The target is a bacterial DUF4258 domain-containing protein. Its binding site is a mostly helical surface with a mix of hydrophobic and charged side chains, bordered by a loop and a strand.

Target sequence: MRVLSEVVITNPRGWAVDTYVIIFLLELKKAVASKQFAVIPREKNNAFLARCGMTPAEREELVAGLTSHDYMSGPEYDRDYPKEQDIWKFKKRFGRREIYIKLKLVTKGNGYYAKCLSFHD

The starting design, a helical minibinder of 68 residues: NLSKEEKLEKLFQKLGKAFKDSNEDDVEELKQNVKNNPEGRKVFRSYLKANKDEFGEYLEEFEEIMAQ

A model of the two together, with the target as the first chain:
Amino acid sequence: MRVLSEVVITNPRGWAVDTYVIIFLLELKKAVASKQFAVIPREKNNAFLARCGMTPAEREELVAGLTSHDYMSGPEYDRDYPKEQDIWKFKKRFGRREIYIKLKLVTKGNGYYAKCLSFHD
Amino acid sequence: NLSKEEKLEKLFQKLGKAFKDSNEDDVEELKQNVKNNPEGRKVFRSYLKANKDEFGEYLEEFEEIMAQ
Repeated sequence: MRVLSEVVITNPRGWAVDTYVIIFLLELKKAVASKQFAVIPREKNNAFLARCGMTPAEREELVAGLTSHDYMSGPEYDRDYPKEQDIWKFKKRFGRREIYIKLKLVTKGNGYYAKCLSFHD
Repeated sequence: NLSKEEKLEKLFQKLGKAFKDSNEDDVEELKQNVKNNPEGRKVFRSYLKANKDEFGEYLEEFEEIMAQ
């Protein structure tokens, strides 16, 4: 079922946030589809895939399948890379697990490159 | 002659083709926010302005529609 205007109207501050989230997701999915996507090879990210038996391809599909309903918070300033774009956080149910996903869209040429900073429970 | 709403529908149909790799629900949700909320329109306008290389034609069309 599509999001109704009635739901959006009852969240006045959420209208601007919801629009930013949708635009972020549109650009994210474009970047993933054009192979402009990588997960940062942090130990916690790699260990998570091994623990749950998820392949990198399944991870990519999960990221490309995010919706505005998975939005948790953001945009947030990135303290570790203050000159890069902001961090967006999502949460997605996968079986009995909740996966916390941190993403950013970094400008690259005339488009964006999607970095997944966190992908773990 | 097409109404403001009909012109906006056509604009989002074109936008959907530019985002063919997203599902249609994302574009529809964006359209509803833009149609129903001034803050959504403001954010959308800002996005188009920030990305004129790709979306300058969409920005021009959007502004013409809103000026009616």

Every structure and binding outcome here was predicted, and nothing was measured. Each variant was built on the best design so far, the reference, and compared with it. All changes were to the binder.

The first variant combined F19V, E28P, E29D and F44A. Binder F19 had rested on target L26, E27 and K30, while E29 met target I22 and hydrogen-bonded to S68. F44 grazed target T19 and I23, and E28 had no steady partner. Computed binding went down sharply, leaving no reliable bound pose. Smaller hydrophobic groups and a proline within a helix could both have contributed.

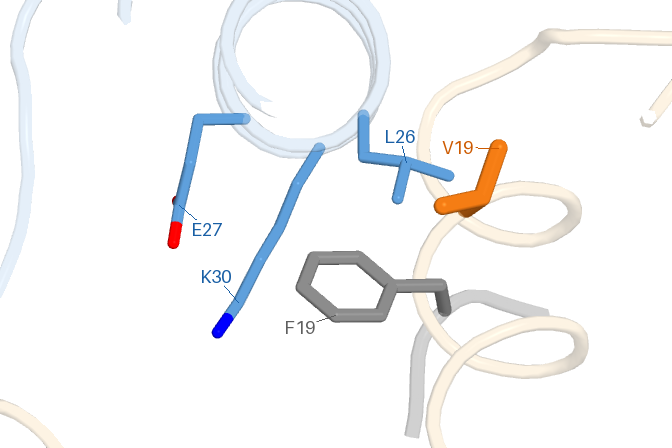
F19V overlaid on the reference pose beside target L26, E27 and K30, with the old side chain gray, the new one orange and target residues blue. In every panel, a dashed line is a polar contact in that particular model; some don't hold up in repeat predictions, and the text doesn't count them.

N37I replaced a loop asparagine that lay against target W15. The variant was predicted to bind far worse and could not be placed with confidence. The loop may depend on asparagine's shape or polarity, even beside an aromatic ring.

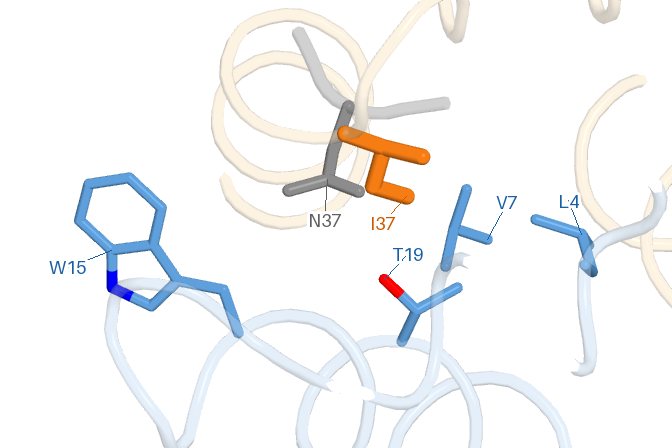
N37I with target L4, V7, W15 and T19.

Next came F19K, E24D, E28R and E39F. Binder F19 had covered target L26, E27 and K30, and E39 touched target A16; the other two made no lasting contact. The set was computed to be strongly unfavorable, with no convincing pose. Putting a lysine near target K30 was one possible cause.

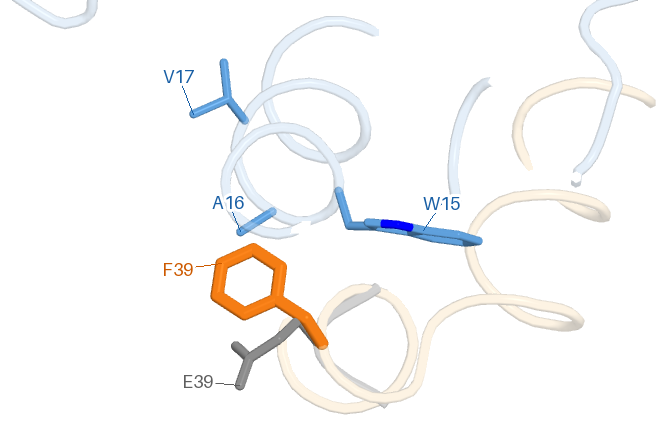
E39F overlaid on the reference pose near target W15, A16 and V17.

E24G and E28D, both away from the interface, accompanied L30F and Y47F. Binder L30 and Y47 had both leaned on target I23, and Y47 hydrogen-bonded to target E27. Computed binding fell steeply, and the pose became uncertain. Phenylalanine lacks the hydroxyl for that bond and may also have crowded binder position 30.

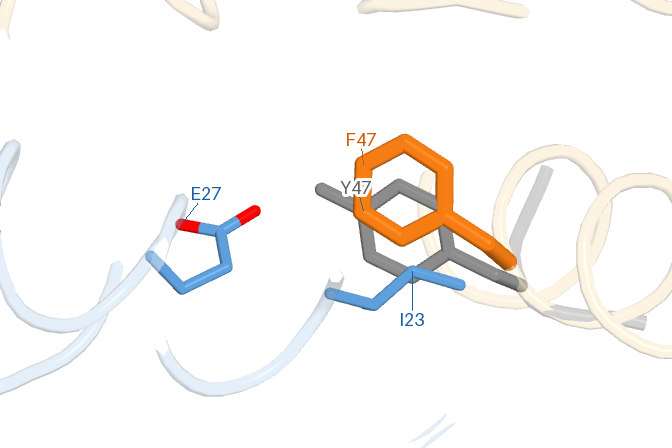
Y47F overlaid on the reference pose beside target I23 and E27.

F19Y, E29Q, L30M and V43A altered residues spread along the target helix, including binder V43, which sat against target A16, T19 and Y20. Predicted binding was much worse. No dependable complex emerged to explain it, though alanine may have left a gap.

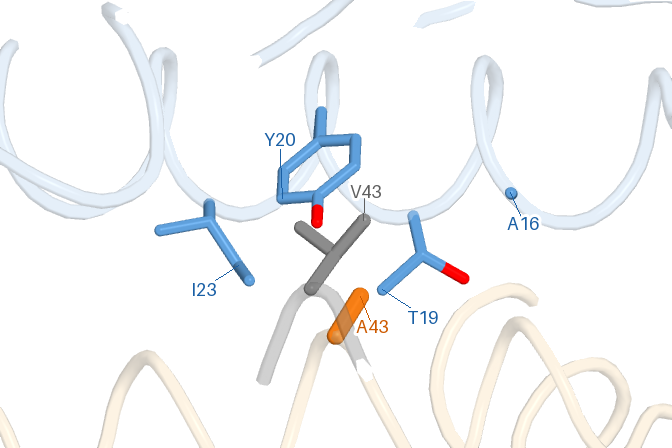
V43A with target A16, T19, Y20 and I23.

D53Q neutralized an aspartate that brushed target N110. Computed binding went up, and this variant became the reference. Glutamine also only brushed N110, but binder E54 no longer sat close to target E27. The benefit may have come from reduced repulsion between acidic groups.

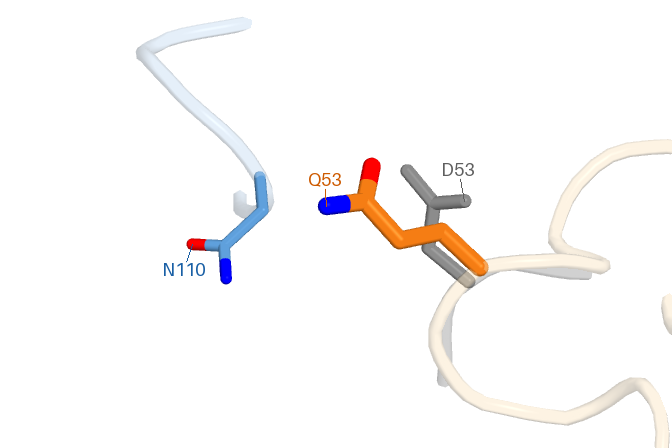
D53Q beside target N110.

S22G, E29D, E39H and S46M followed. Binder S22 had touched target K29, E29 met target I22 and S68, E39 lay on target W15 and A16, and S46 had no regular contact. This variant was predicted to bind far worse. H39 kept target A16 and M46 reached target V7, but G22 and D29 made only glancing contacts, and binder F19 lost target E27 and K30. The binder seemed to have shifted.

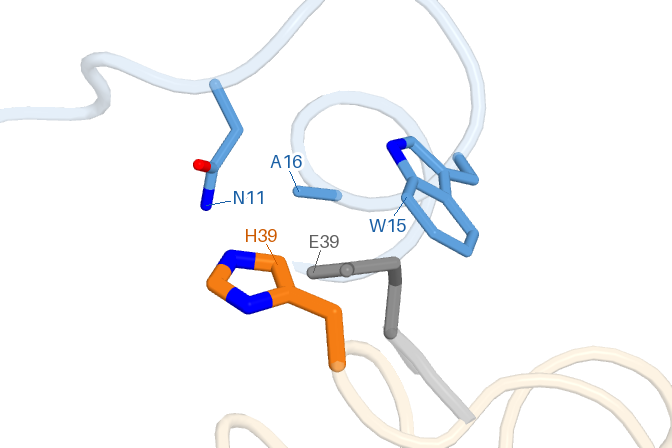
E39H with target N11, W15 and A16.

Another variant carried D21P, D26N, E29I and E39N. Binder D21 had touched target A33, D26 lay on target L26 and formed a salt bridge with K29, and E29 and E39 had the partners just described. Computed binding dropped a long way. N26 and I29 still met target L26 and I22, but the salt bridge and the bond to target S68 vanished, and P21 and N39 disengaged. These losses probably added up.

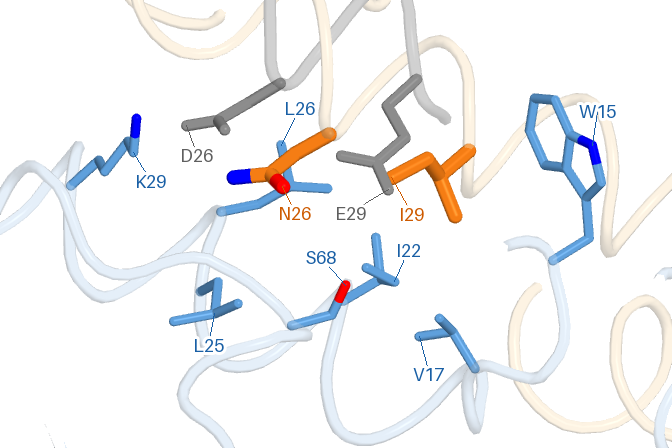
D26N and E29I near target I22, L25, L26, K29 and S68.

A50M enlarged a residue with no consistent target contact. It was computed to be highly unfavorable. Methionine only skimmed target Y112, while the binder gained contact with target T67 and its F19 slipped off target E27 and K30. The bulky hydrophobic group may have pushed the binder into a poorer position.

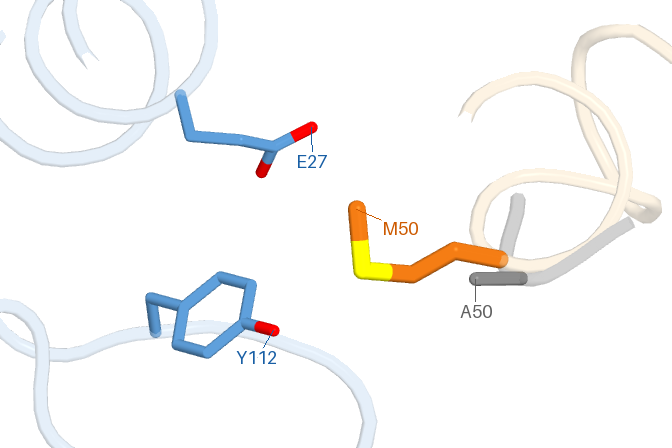
A50M near target E27 and Y112, with the old binder overlaid on the new pose.

D26L, V43I, A50K and E54R were tried together. Binder D26 and E54 had formed salt bridges with target K29 and K30, respectively. V43 sat on target A16, T19 and Y20, and A50 had no steady partner. The variant was predicted to bind better, and all four changes joined D53Q in the reference.

Binder L26 now spread across target I22, L25, L26 and K29, a largely hydrophobic patch that plausibly suited leucine. R54 formed a salt bridge with target E27 and a hydrogen bond to the backbone of target N110. I43 kept valine's partners, K50 grazed target Y112, and the backbone of binder A18 gained a hydrogen bond to target K30. Fuller packing and better charge pairing were likely explanations, though no single change could be credited.

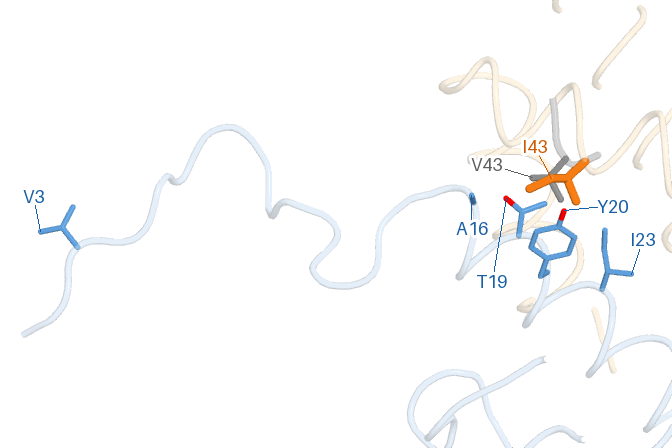
V43I among target V3, A16, T19, Y20 and I23.

Q53K replaced a glutamine that by now rested on target N110. Computed binding held about level, so the reference stayed. Lysine kept that contact, while binder R54 lost its backbone hydrogen bond and came near the positive target K30. Position 53 appeared to accept either long polar side chain.

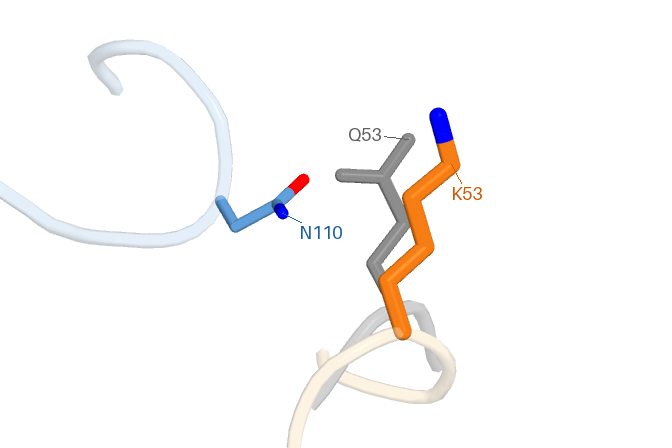
Q53K beside target N110.

F19V, L30M, I43F and Y47N changed residues that together covered the target helix from A16 to K30, with binder L30 on target I22 and I23. The result was a large fall in computed binding and no trustworthy pose. Removing two aromatic rings and adding one elsewhere probably spoiled the fit.

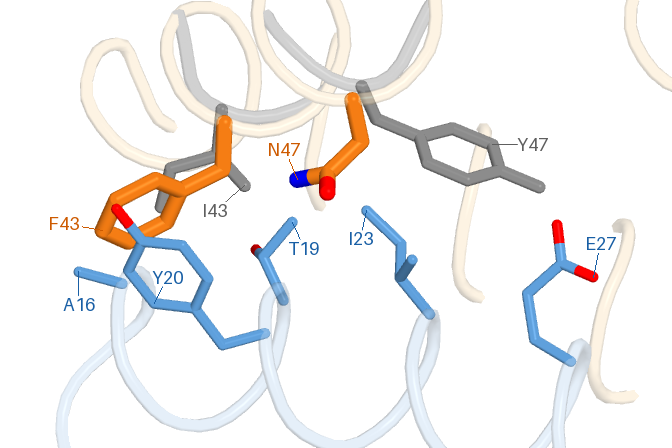
I43F and Y47N overlaid on the reference pose with target A16, T19, Y20, I23 and E27.

N33H came with three reversions, I43V, Q53D and R54E. Binder N33 had touched target W15 and hydrogen-bonded to T19, I43 sat on target A16, T19 and Y20, Q53 met target N110, and R54 held target E27 and N110. Predicted binding was worse. H33 kept its predecessor's contacts and added target D18 and I22, and V43 kept the same partners. However, D53 let go of N110, and E54 paired with target K30 while sitting close to the acidic E27. The restored negative charges were the likeliest suspects.

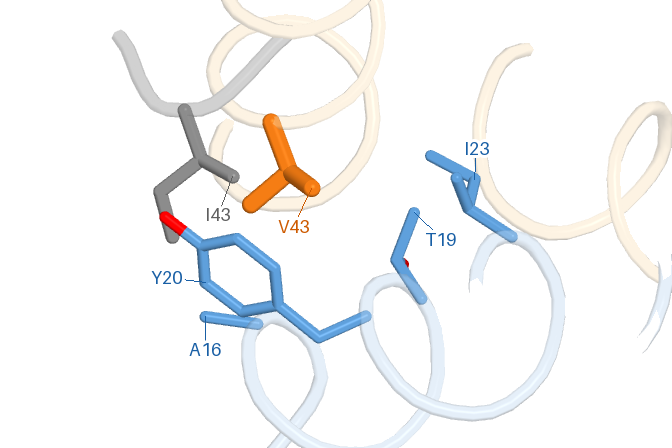
I43V with target A16, T19, Y20 and I23.

A18Y placed a ring on a residue whose backbone hydrogen-bonded to target K30. The change was computed to be roughly neutral and was not kept. Tyrosine lay against K30 in place of that bond, apparently an even trade.

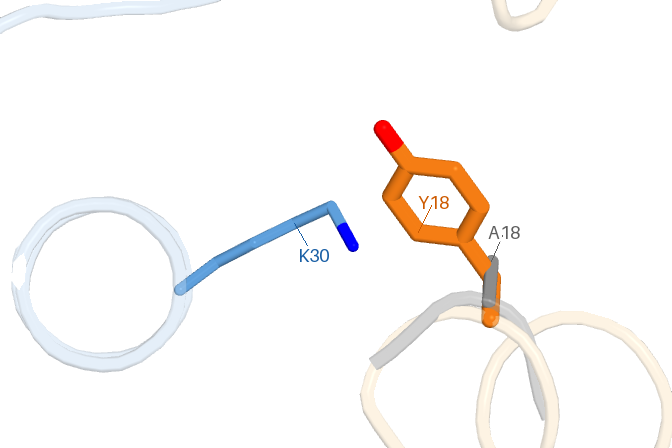
A18Y beside target K30.

E39D, N51I, Q53M and F55P made up the next set. Binder N51 had hydrogen-bonded to target Y112 and Q53 rested on target N110, while E39 and F55 lightly touched target A16 and E27. Computed binding went far down. D39, I51 and M53 made only faint contacts, and P55 had no steady one. Losing the bond to Y112 and putting proline in a helix may each have mattered.

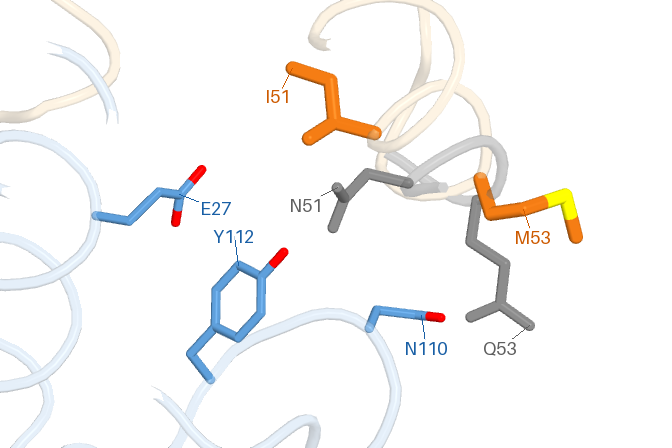
N51I and Q53M near target E27, N110 and Y112.

N23F, E29S, K50M and R54E were then combined. Binder N23 had lain on target L26 and K29, and E29 on target I22; K50 grazed target Y112, and R54 engaged target E27 and N110. The variant was predicted to bind much worse, with no settled pose. Methionine at 50 had been unfavorable alone, and glutamate at 54 may have renewed the repulsion.

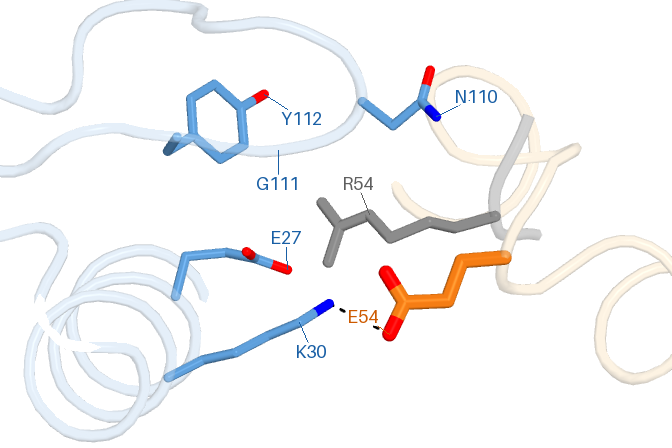
R54E with target E27, K30, N110, G111 and Y112.

L30R, I43A, N51H and Q53M also went in as a group. Binder L30 had covered target I22 and I23, and I43 target A16, T19 and Y20, while N51 and Q53 met target Y112 and N110. This was computed to be very unfavorable, and the binder could not be reliably positioned. Forcing a charged arginine against two isoleucines was a plausible cause.

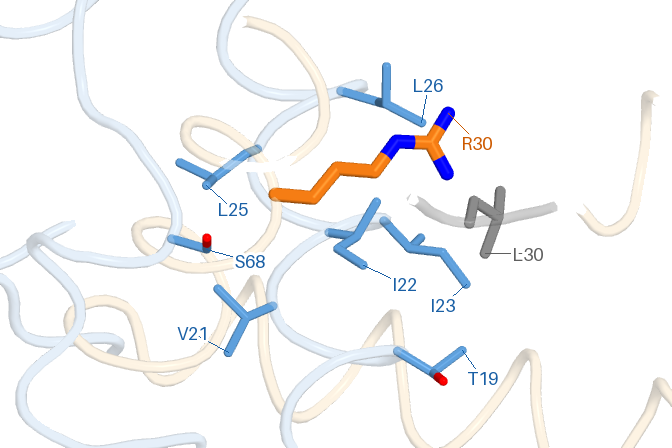
L30R overlaid on the reference pose near target T19, I22, I23 and L26.

The best design carried D26L, V43I, A50K, D53Q and E54R. It had a confidently modelled interface and was predicted to bind far better than the start.

Final sequence: NLSKEEKLEKLFQKLGKAFKDSNEDLVEELKQNVKNNPEGRKIFRSYLKKNKQRFGEYLEEFEEIMAQ

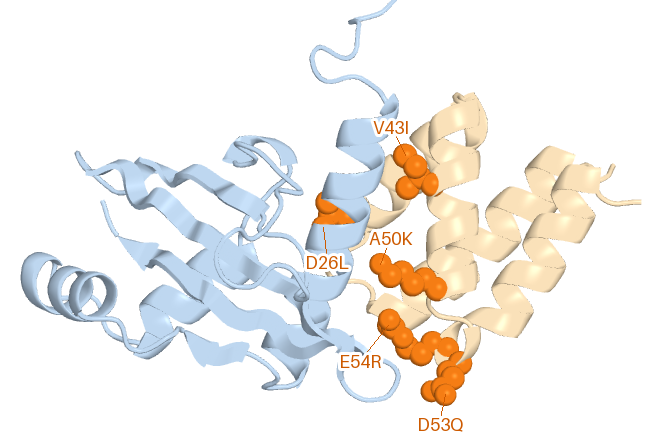
The final complex, with the target pale blue, the binder pale orange and side chains that differ from the start as orange spheres.

The predictions favor a binder that covers the target helix with hydrophobic side chains of matching size: F19 on target L26, leucines at 26 and 30 around target I22, and I43 against target A16, T19 and Y20. Around these they favor polar partners, with binder N33 bonding to target T19, Y47 to target E27 and N51 to target Y112, and N37 lying beside target W15. Near target E27 and N110, they prefer glutamine or lysine at binder position 53 and arginine at 54.

They argue against acids at 53 and 54, isoleucine at 37 and methionine at 50. Shrinking or charging the central hydrophobic residues and placing proline in helices also look unfavorable, although that evidence, like the case for the new residues at 26, 43 and 54, comes only from changes made in groups.